Designing a minibinder for a patch of loops and strands on RutF

A proline flanked by glycine and serine sits in a surface loop of RutF, an FMN reductase (NADH) from Pseudomonadota. That loop, a second one bearing a valine and a threonine, and the neighboring strands formed the site for a 65-residue helical binder. All structures here were modeled, so read every effect on binding as a prediction, not a measurement.

Target sequence: MQLAQCETTSQFSAPVIREDYRDAMARLAAAVNIITTDGPSGRAGFTATAVCSVTDEPPTLLVCLNRSASAHPIVTANGQLCVNTLAGAQRDLSNLFGGKTPMAERFAAAQWSTGVTGSPLLDGATVSFDCRISHSASVGTHDILYCEVLAVYRRDSSDALVYFGRNYHGLSSS

Starting binder: GYTREEAIERLIAQAKRILKRLRKEAEESGTAEAKRLAQDAYELKLEFAKKLGLTEEEFVELINA

Predicted starting complex, target first:
């Protein structure tokens, strides 16, 4: 790395080790989502916090997904997904979709409807974004999936589930 | 996983259900938004059909069968 700042000395330290990086990222508070897909290659779902708005013209978000995840081949082959942003009462669903439970059992634990893509929409979610995957990029172990939002389903619920400090926190609206 | 033939069968079944619903909603409402959603769903399913080796003509024939 080249120095461009006005500093007395710059020494490159050891690379950020994985444990330190993970500890630091645990302090980046994030909304909790369940990403779902259903299509010709099957049905899958997984818990994710790595979701971010990219632009609103056209409406686009991104989702980061580990290539080793069991959902990855199904999501990418279907080319569509729904981002279901969780309400505060849905932490048990977050844990279920974030663990090793078989897919049929995960989906049986909630009520679902079907979006314009065919992807499952979670009943009780704060909002659902039903998307097509427009393209992707690979970084290390993960793919960044760029998702054009085709439809949005908003709920009356005004609470949210947040992950911070390796714990779940419910935020009620005022 | 699913064979190519199984994926085609699943695609056609899903497309029929979704497009029937969305086209009915577009017809009943008459809104530009409902028509856009039906068209977007059609194009999304066609895109997958082409990945599975179908032409648009073949896809249209199958979903209207």
């Amino acid at each position: 790395m080249q120095l461009a700042q006005c500093e007395t000395t710059s020494q490159f330290s050891a690379p950020v080790i994985r444990e330190d990086y993970r500890d630091a990222m645990a302090r980046l508070a994030a909304a909790v989502n369940i990403i779902t897909t259903d299509g010709p290659s099957g049905r899958a779902g997984f818990t994710a916090t790595a979701v971010c708005s990219v632009t609103d013209e056209p409406p686009t978000l991104l989702v980061c997904l580990n290539r080793s995840a069991s959902a990855h081949p199904i999501v990418t082959a279907n080319g569509q997904l729904c981002v279901n942003t969780l309400a505060g009462a849905q932490r048990d669903l977050s844990n279920l979709f974030g663990g090793k439970t078989p897919m049929a059992e995960r989906f049986a634990a909630a009520q679902w409807s079907t979006g314009v893509t065919g992807s499952p929409l979670l009943d009780g979610a704060t909002v659902s974004f039903d998307c097509r995957i427009s393209h992707s990029a690979s970084v290390g172990t993960h793919d960044i999936l760029y998702c054009e939002v085709l439809a949005v389903y908003r709920r009356d619920s005004s609470d949210a589930l947040v992950y911070f400090g390796r714990n779940y926190h419910g935020l009620s609206s005022s | 996983g699913y064979t190519r033939e199984e994926a085609i069968e699943r695609l056609i079944a899903q497309a029929k259900r979704i497009l029937k619903r969305l086209r009915k909603e577009a017809e009943e409402s008459g809104t530009a938004e409902a028509k856009r959603l039906a068209q977007d769903a059609y194009e999304l399913k066609l895109e997958f059909a082409k990945k599975l080796g179908l032409t648009e003509e073949e896809f249209v024939e199958l979903i209207n069968a």

The binder faced the site with its first two helices. Each variant made one replacement in the running best, initially the starting design, and was compared with it.

The first variant was L44→F, in helix 2, where the leucine rested against the target's T117. Predicted affinity was lower. The phenylalanine kept that contact and also reached the target's Q80 and R132, but a rigid ring may have suited those polar neighbors poorly.

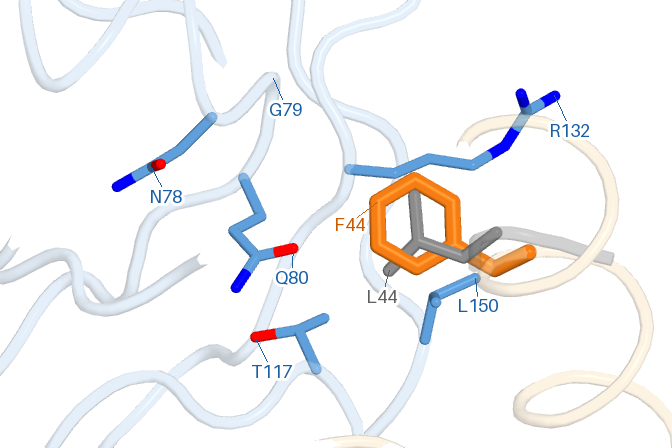
L44→F near the target's Q80, T117 and R132, with the old side chain gray, the new one orange and target residues blue. These views use one predicted model apiece and draw its polar contacts as dashes; some don't hold up in repeat predictions, and the text doesn't count them.

A41→F replaced a helix 2 alanine that only grazed the target's V116. This variant was a far poorer predicted binder. The ring lay against the target's T117, and while binder residues Y2 and R10 gained contacts, I18 lost the target's G118. The extra bulk probably shifted how the helices sat.

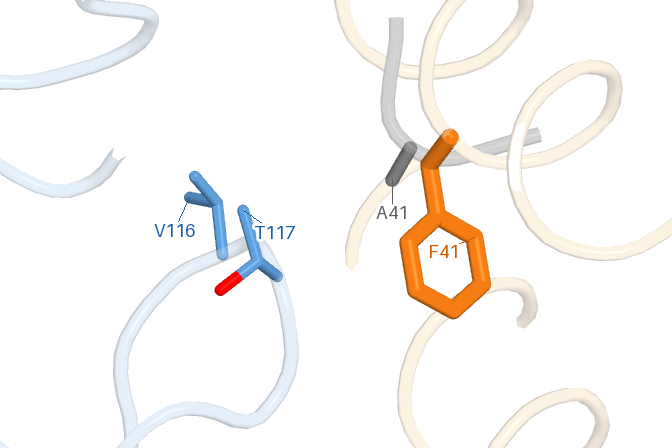
A41→F with the target's V116 and T117.

In helix 1, R10 lay against the target's P40 and hydrogen-bonded to its backbone. With R10→E, predicted affinity fell sharply, and the binder could not be placed reliably. Glutamate cannot donate a hydrogen bond to a backbone carbonyl, and the target's nearby D38 would likely repel it.

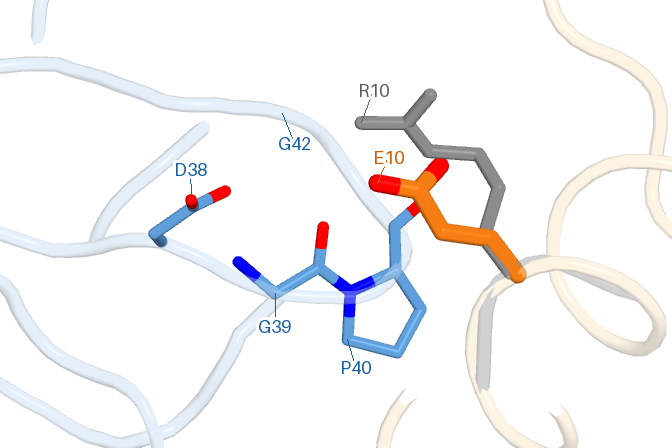
R10→E laid onto the earlier design's pose, beside the target's D38, G39 and P40.

K45→I changed a helix 2 lysine that hydrogen-bonded to the target's Q80 and the backbone of T117. The variant ranked much lower, with no dependable binding position. Isoleucine has no polar tip and presumably left those partners unsatisfied.

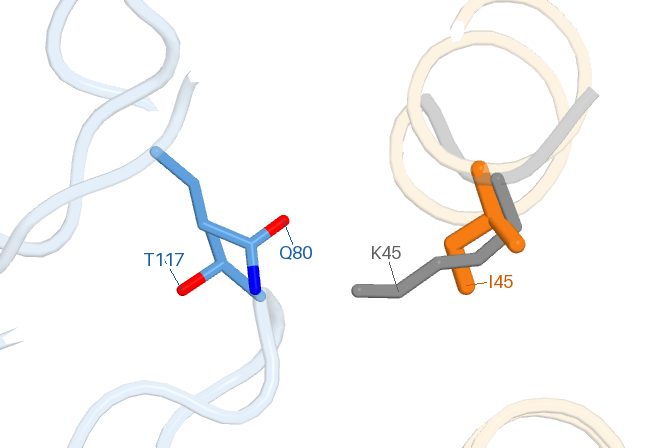
K45→I laid onto the earlier design's pose, with the target's Q80 and T117.

Next came D40→P, at a helix 2 aspartate that brushed the target's L150. It was expected to be a stronger binder and became the running best. The proline touched L150 just as lightly, but helix 1 adjusted: R10 bonded to the target's G39 backbone, Q14 met G118, and I18 moved from G118 to V116. Proline usually disturbs helices, and the local contacts do not explain the gain, though a small change in helix shape might.

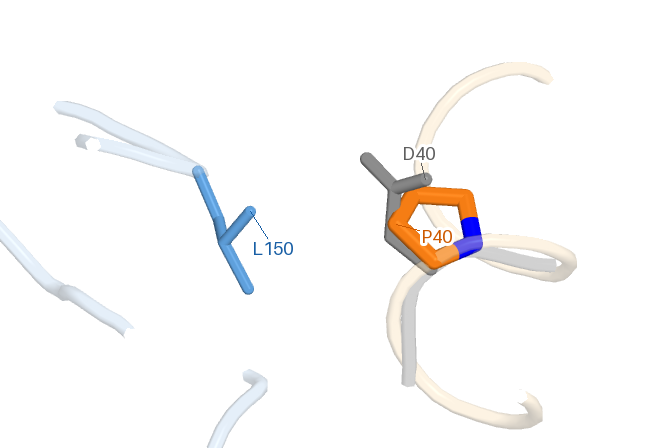
D40→P beside the target's L150.

K45→E put an acid in place of the lysine bonded to the target's Q80 and T117. Predicted affinity was far lower, and the placement was uncertain. Since both a hydrophobic and an acidic side chain fared badly, the position seemed to need a long hydrogen-bond donor.

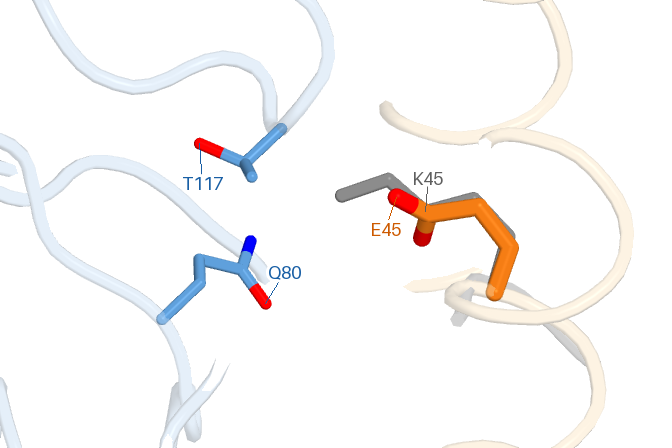
K45→E with the target's Q80 and T117.

F48→Y added a hydroxyl to the helix 2 ring that lay against the target's P40, A77 and N78. The variant ranked about level with the running best and was not kept. Tyrosine held those contacts and hydrogen-bonded to the target's S41, while the binder's Q14 lost G118. The changes may have canceled out.

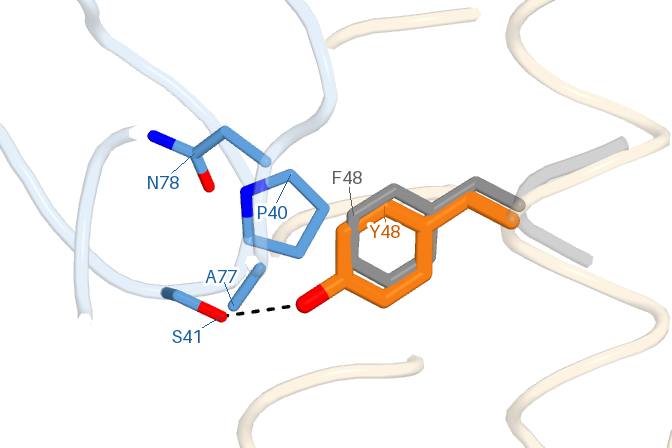
F48→Y among the target's P40, S41, A77 and N78.

Q14→S shortened a helix 1 glutamine that bonded to the target's D38 backbone and touched G118. The result was expected to be a much weaker binder. Serine made no lasting contact, and the binder's K45 lost its bond to the target's Q80. Glutamine's reach probably helped organize this part of the interface.

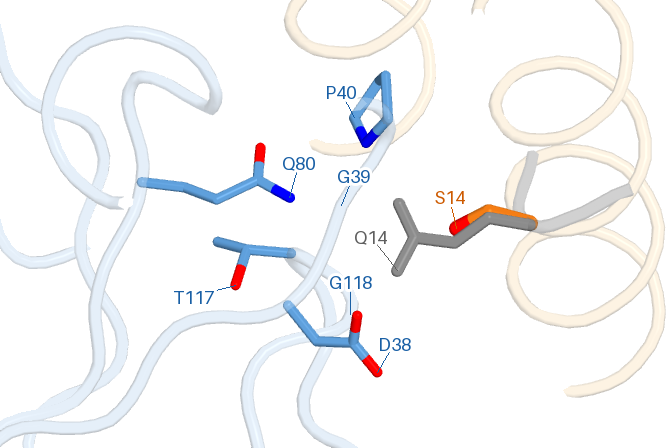
Q14→S near the target's D38, Q80 and G118.

The binder's R36, in helix 2, hydrogen-bonded to the backbone of the target's L150. R36→N ranked lower. Asparagine, apparently too short, found no consistent partner. Binder residues I18 and L44 picked up contacts, but L37 lost the target's A151 and R10 lost its bond to G39.

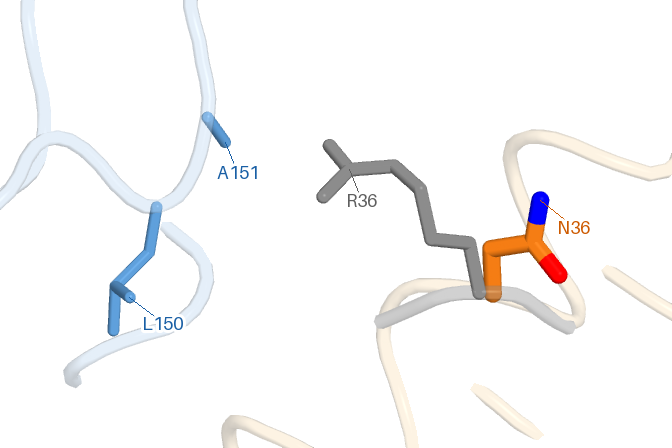
R36→N beside the target's L150 and A151.

L22→K replaced a helix 1 leucine that leaned on the target's V116. Predicted affinity dropped steeply, and no trustworthy pose emerged. Valine offers nothing to compensate a charge, so lysine likely spoiled a hydrophobic contact.

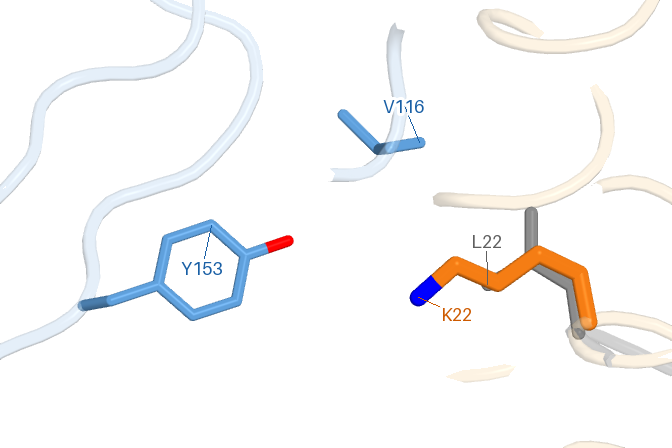
L22→K with the target's V116 and Y153.

Y2→F removed the hydroxyl from a tyrosine in the binder's opening loop, which touched the target's S41. This made a poorer predicted binder. The ring still met S41, but the binder's R10 lost its bonds to the target's G39 and P40 backbone. The hydroxyl may have helped position that arginine.

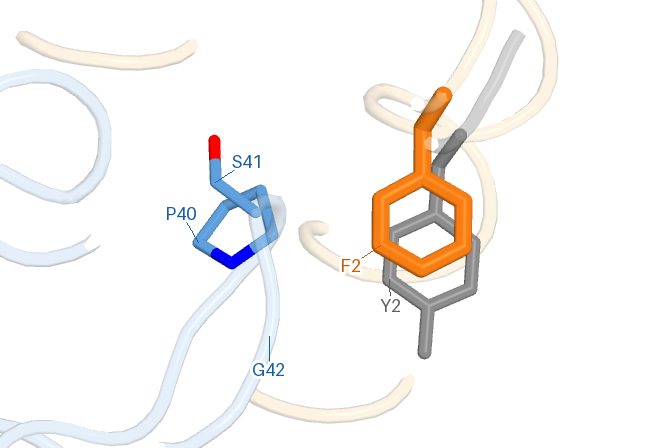
Y2→F near the target's P40, S41 and G42.

A7→K lengthened a helix 1 alanine that just reached the target's P40. Predicted affinity was higher, and this variant became the running best. Lysine lay against the proline, and the binder's L44 gained contact with the target's Q80. Lysine's hydrocarbon stem could plausibly cover the ring while its charge stayed in water.

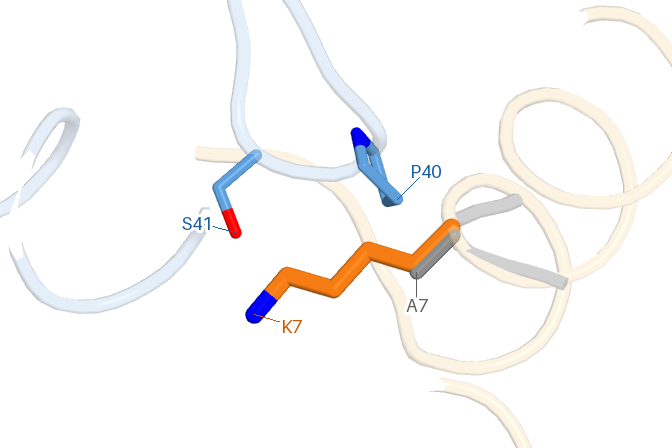
A7→K with the target's P40 and S41.

L62→K altered a leucine in helix 3 that had no regular contact with the target. The variant ranked far lower, and its position on RutF was unresolved. Interface contacts cannot explain that, but the leucine may have helped hold the binder's own helices together.

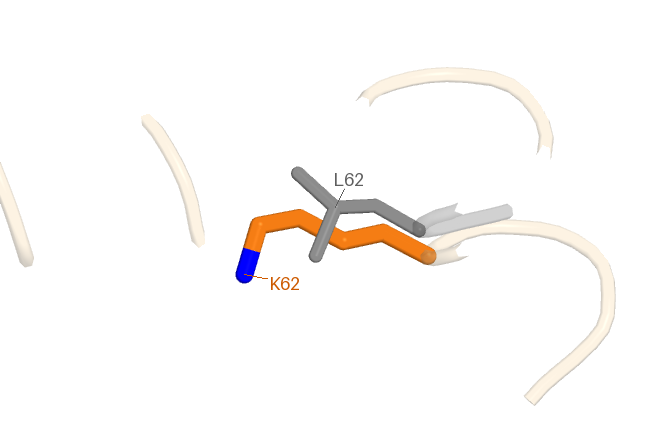
L62→K, with no target residue close enough to be drawn.

F48→Q exchanged the ring against the target's P40, A77 and N78 for an amide. It was a better predicted binder and took over as the running best. Glutamine still touched the target's P40 and now hydrogen-bonded to Q80 and the N78 backbone. Elsewhere, the binder's Y2 gained the target's G42 and L44 lost Q80. The flexible amide seemed to satisfy polar groups that neither phenylalanine nor tyrosine had bonded to.

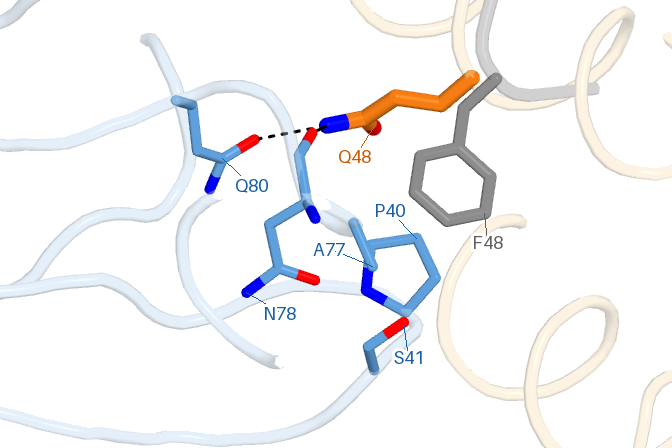
F48→Q among the target's P40, N78 and Q80.

In helix 1, I18 sat against the target's V116. After I18→R, predicted affinity was lower. Arginine lay along the target's T114, T117 and G118 instead, and the binder's L44 regained Q80. Broader contact apparently did not make up for leaving the valine.

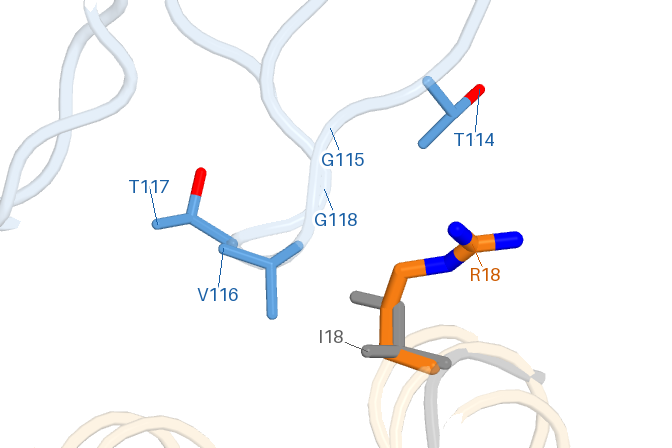
I18→R beside the target's stretch from T114 to G118.

Q14→Y placed a ring where the glutamine met the target's D38 backbone and G118. The variant was expected to be a weaker binder. Tyrosine hydrogen-bonded to the D38 side chain and touched G39, but gave up glutamine's backbone bond and G118. Together with the serine result, this suggested that both length and amide chemistry mattered.

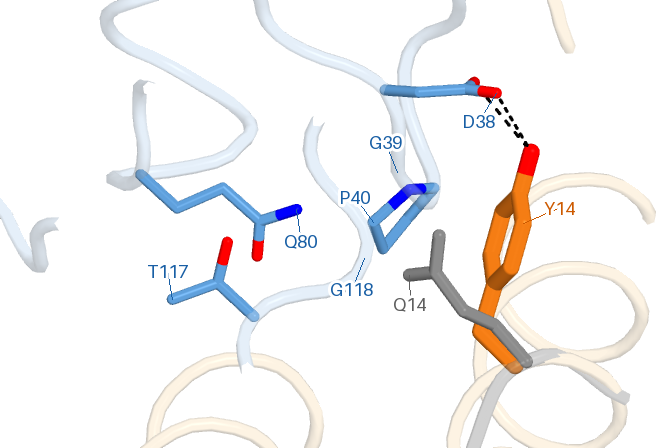
Q14→Y near the target's D38, G39 and G118.

L11→Y enlarged a helix 1 leucine in contact with the target's P40. It ranked much lower. Tyrosine still touched the proline, and the binder's L52 joined it, but Y2, K7 and R10 each lost a contact with that target loop. The ring probably crowded its neighbors away.

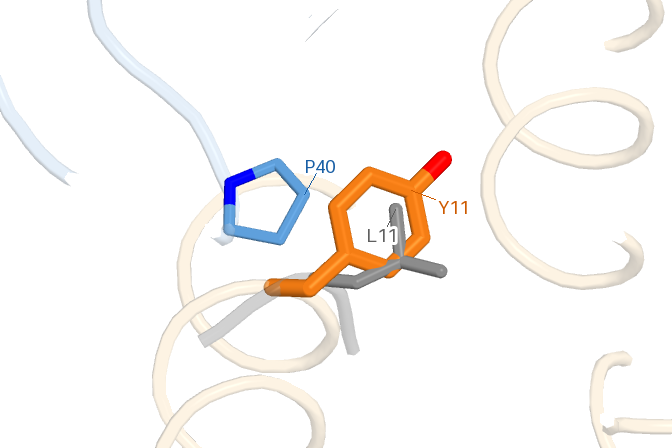
L11→Y against the target's P40.

E47→R reversed the charge of a helix 2 glutamate that formed a salt bridge with the target's R132. Predicted affinity was essentially unchanged, so the running best stood. The new arginine bonded to the backbone of the target's G79 and I133, while the binder's P40 and L44 settled against L150 and R132, respectively. These contacts may have offset the lost salt bridge.

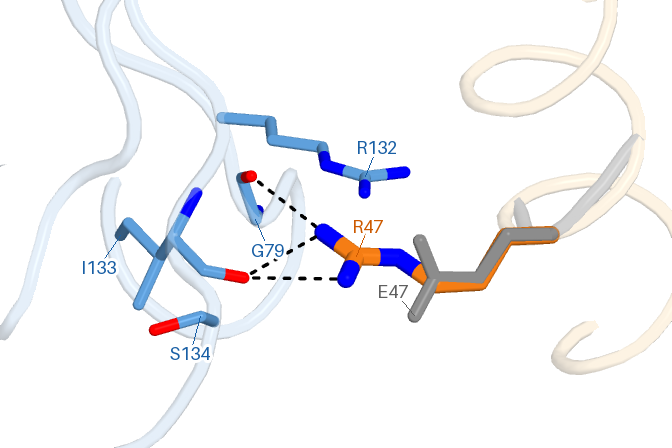
E47→R with the target's G79, R132 and I133.

L37→F replaced a helix 2 leucine touching the target's V116 and A151. The variant was a poorer predicted binder. Phenylalanine kept those partners and the binder's P40 moved against the target's L150, but R36 lost its bond to the L150 backbone. The ring may have nudged that arginine out of reach.

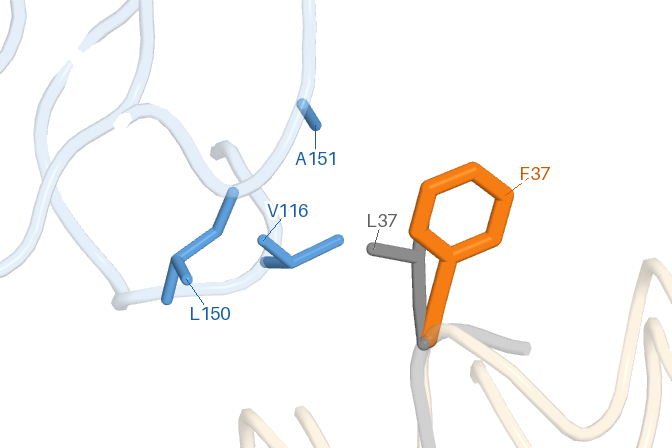
L37→F among the target's V116, L150 and A151.

The best design overall carried D40→P, A7→K and F48→Q. It ranked far higher than the start, and its interface was modeled with confidence.

Final binder: GYTREEKIERLIAQAKRILKRLRKEAEESGTAEAKRLAQPAYELKLEQAKKLGLTEEEFVELINA

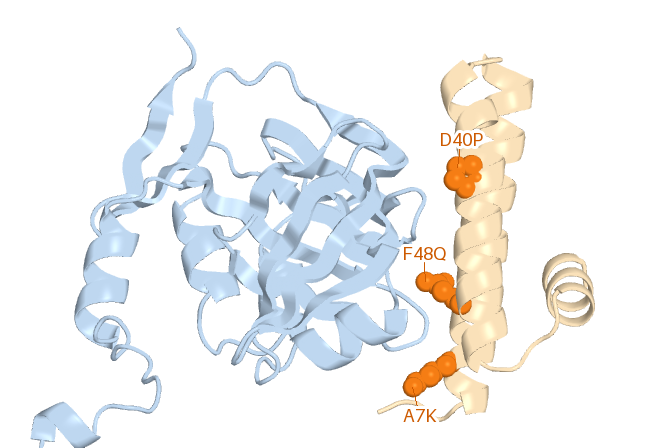
The final complex, with the target pale blue, the binder pale orange and side chains that differ from the start as orange spheres.

The predictions favor a binder that covers two nonpolar spots on RutF with aliphatic side chains. The target's P40 took L11 and the stem of K7, with Y2 alongside at S41. The target's V116 took I18, L22 and L37, with L44 nearby at T117. Around these spots, the models favor long hydrogen-bond donors that reach the target's backbone: R10 and Q14 for D38 through P40, R36 for L150, K45 for T117 and Q48 for N78, the last two also engaging Q80. The binder's R21 bonded to the T114 and G115 backbone but was never varied. Proline was preferred to aspartate at binder position 40, while position 47 accepted either charge.

The predictions argue against aromatic rings at binder positions 11, 14, 37, 41 and 44, acids at 10 and 45, positive charges at 18 and 22, and shorter side chains at 14 and 36. They also favor keeping the hydroxyl of Y2 and the leucine at 62, even though that leucine lay away from the interface.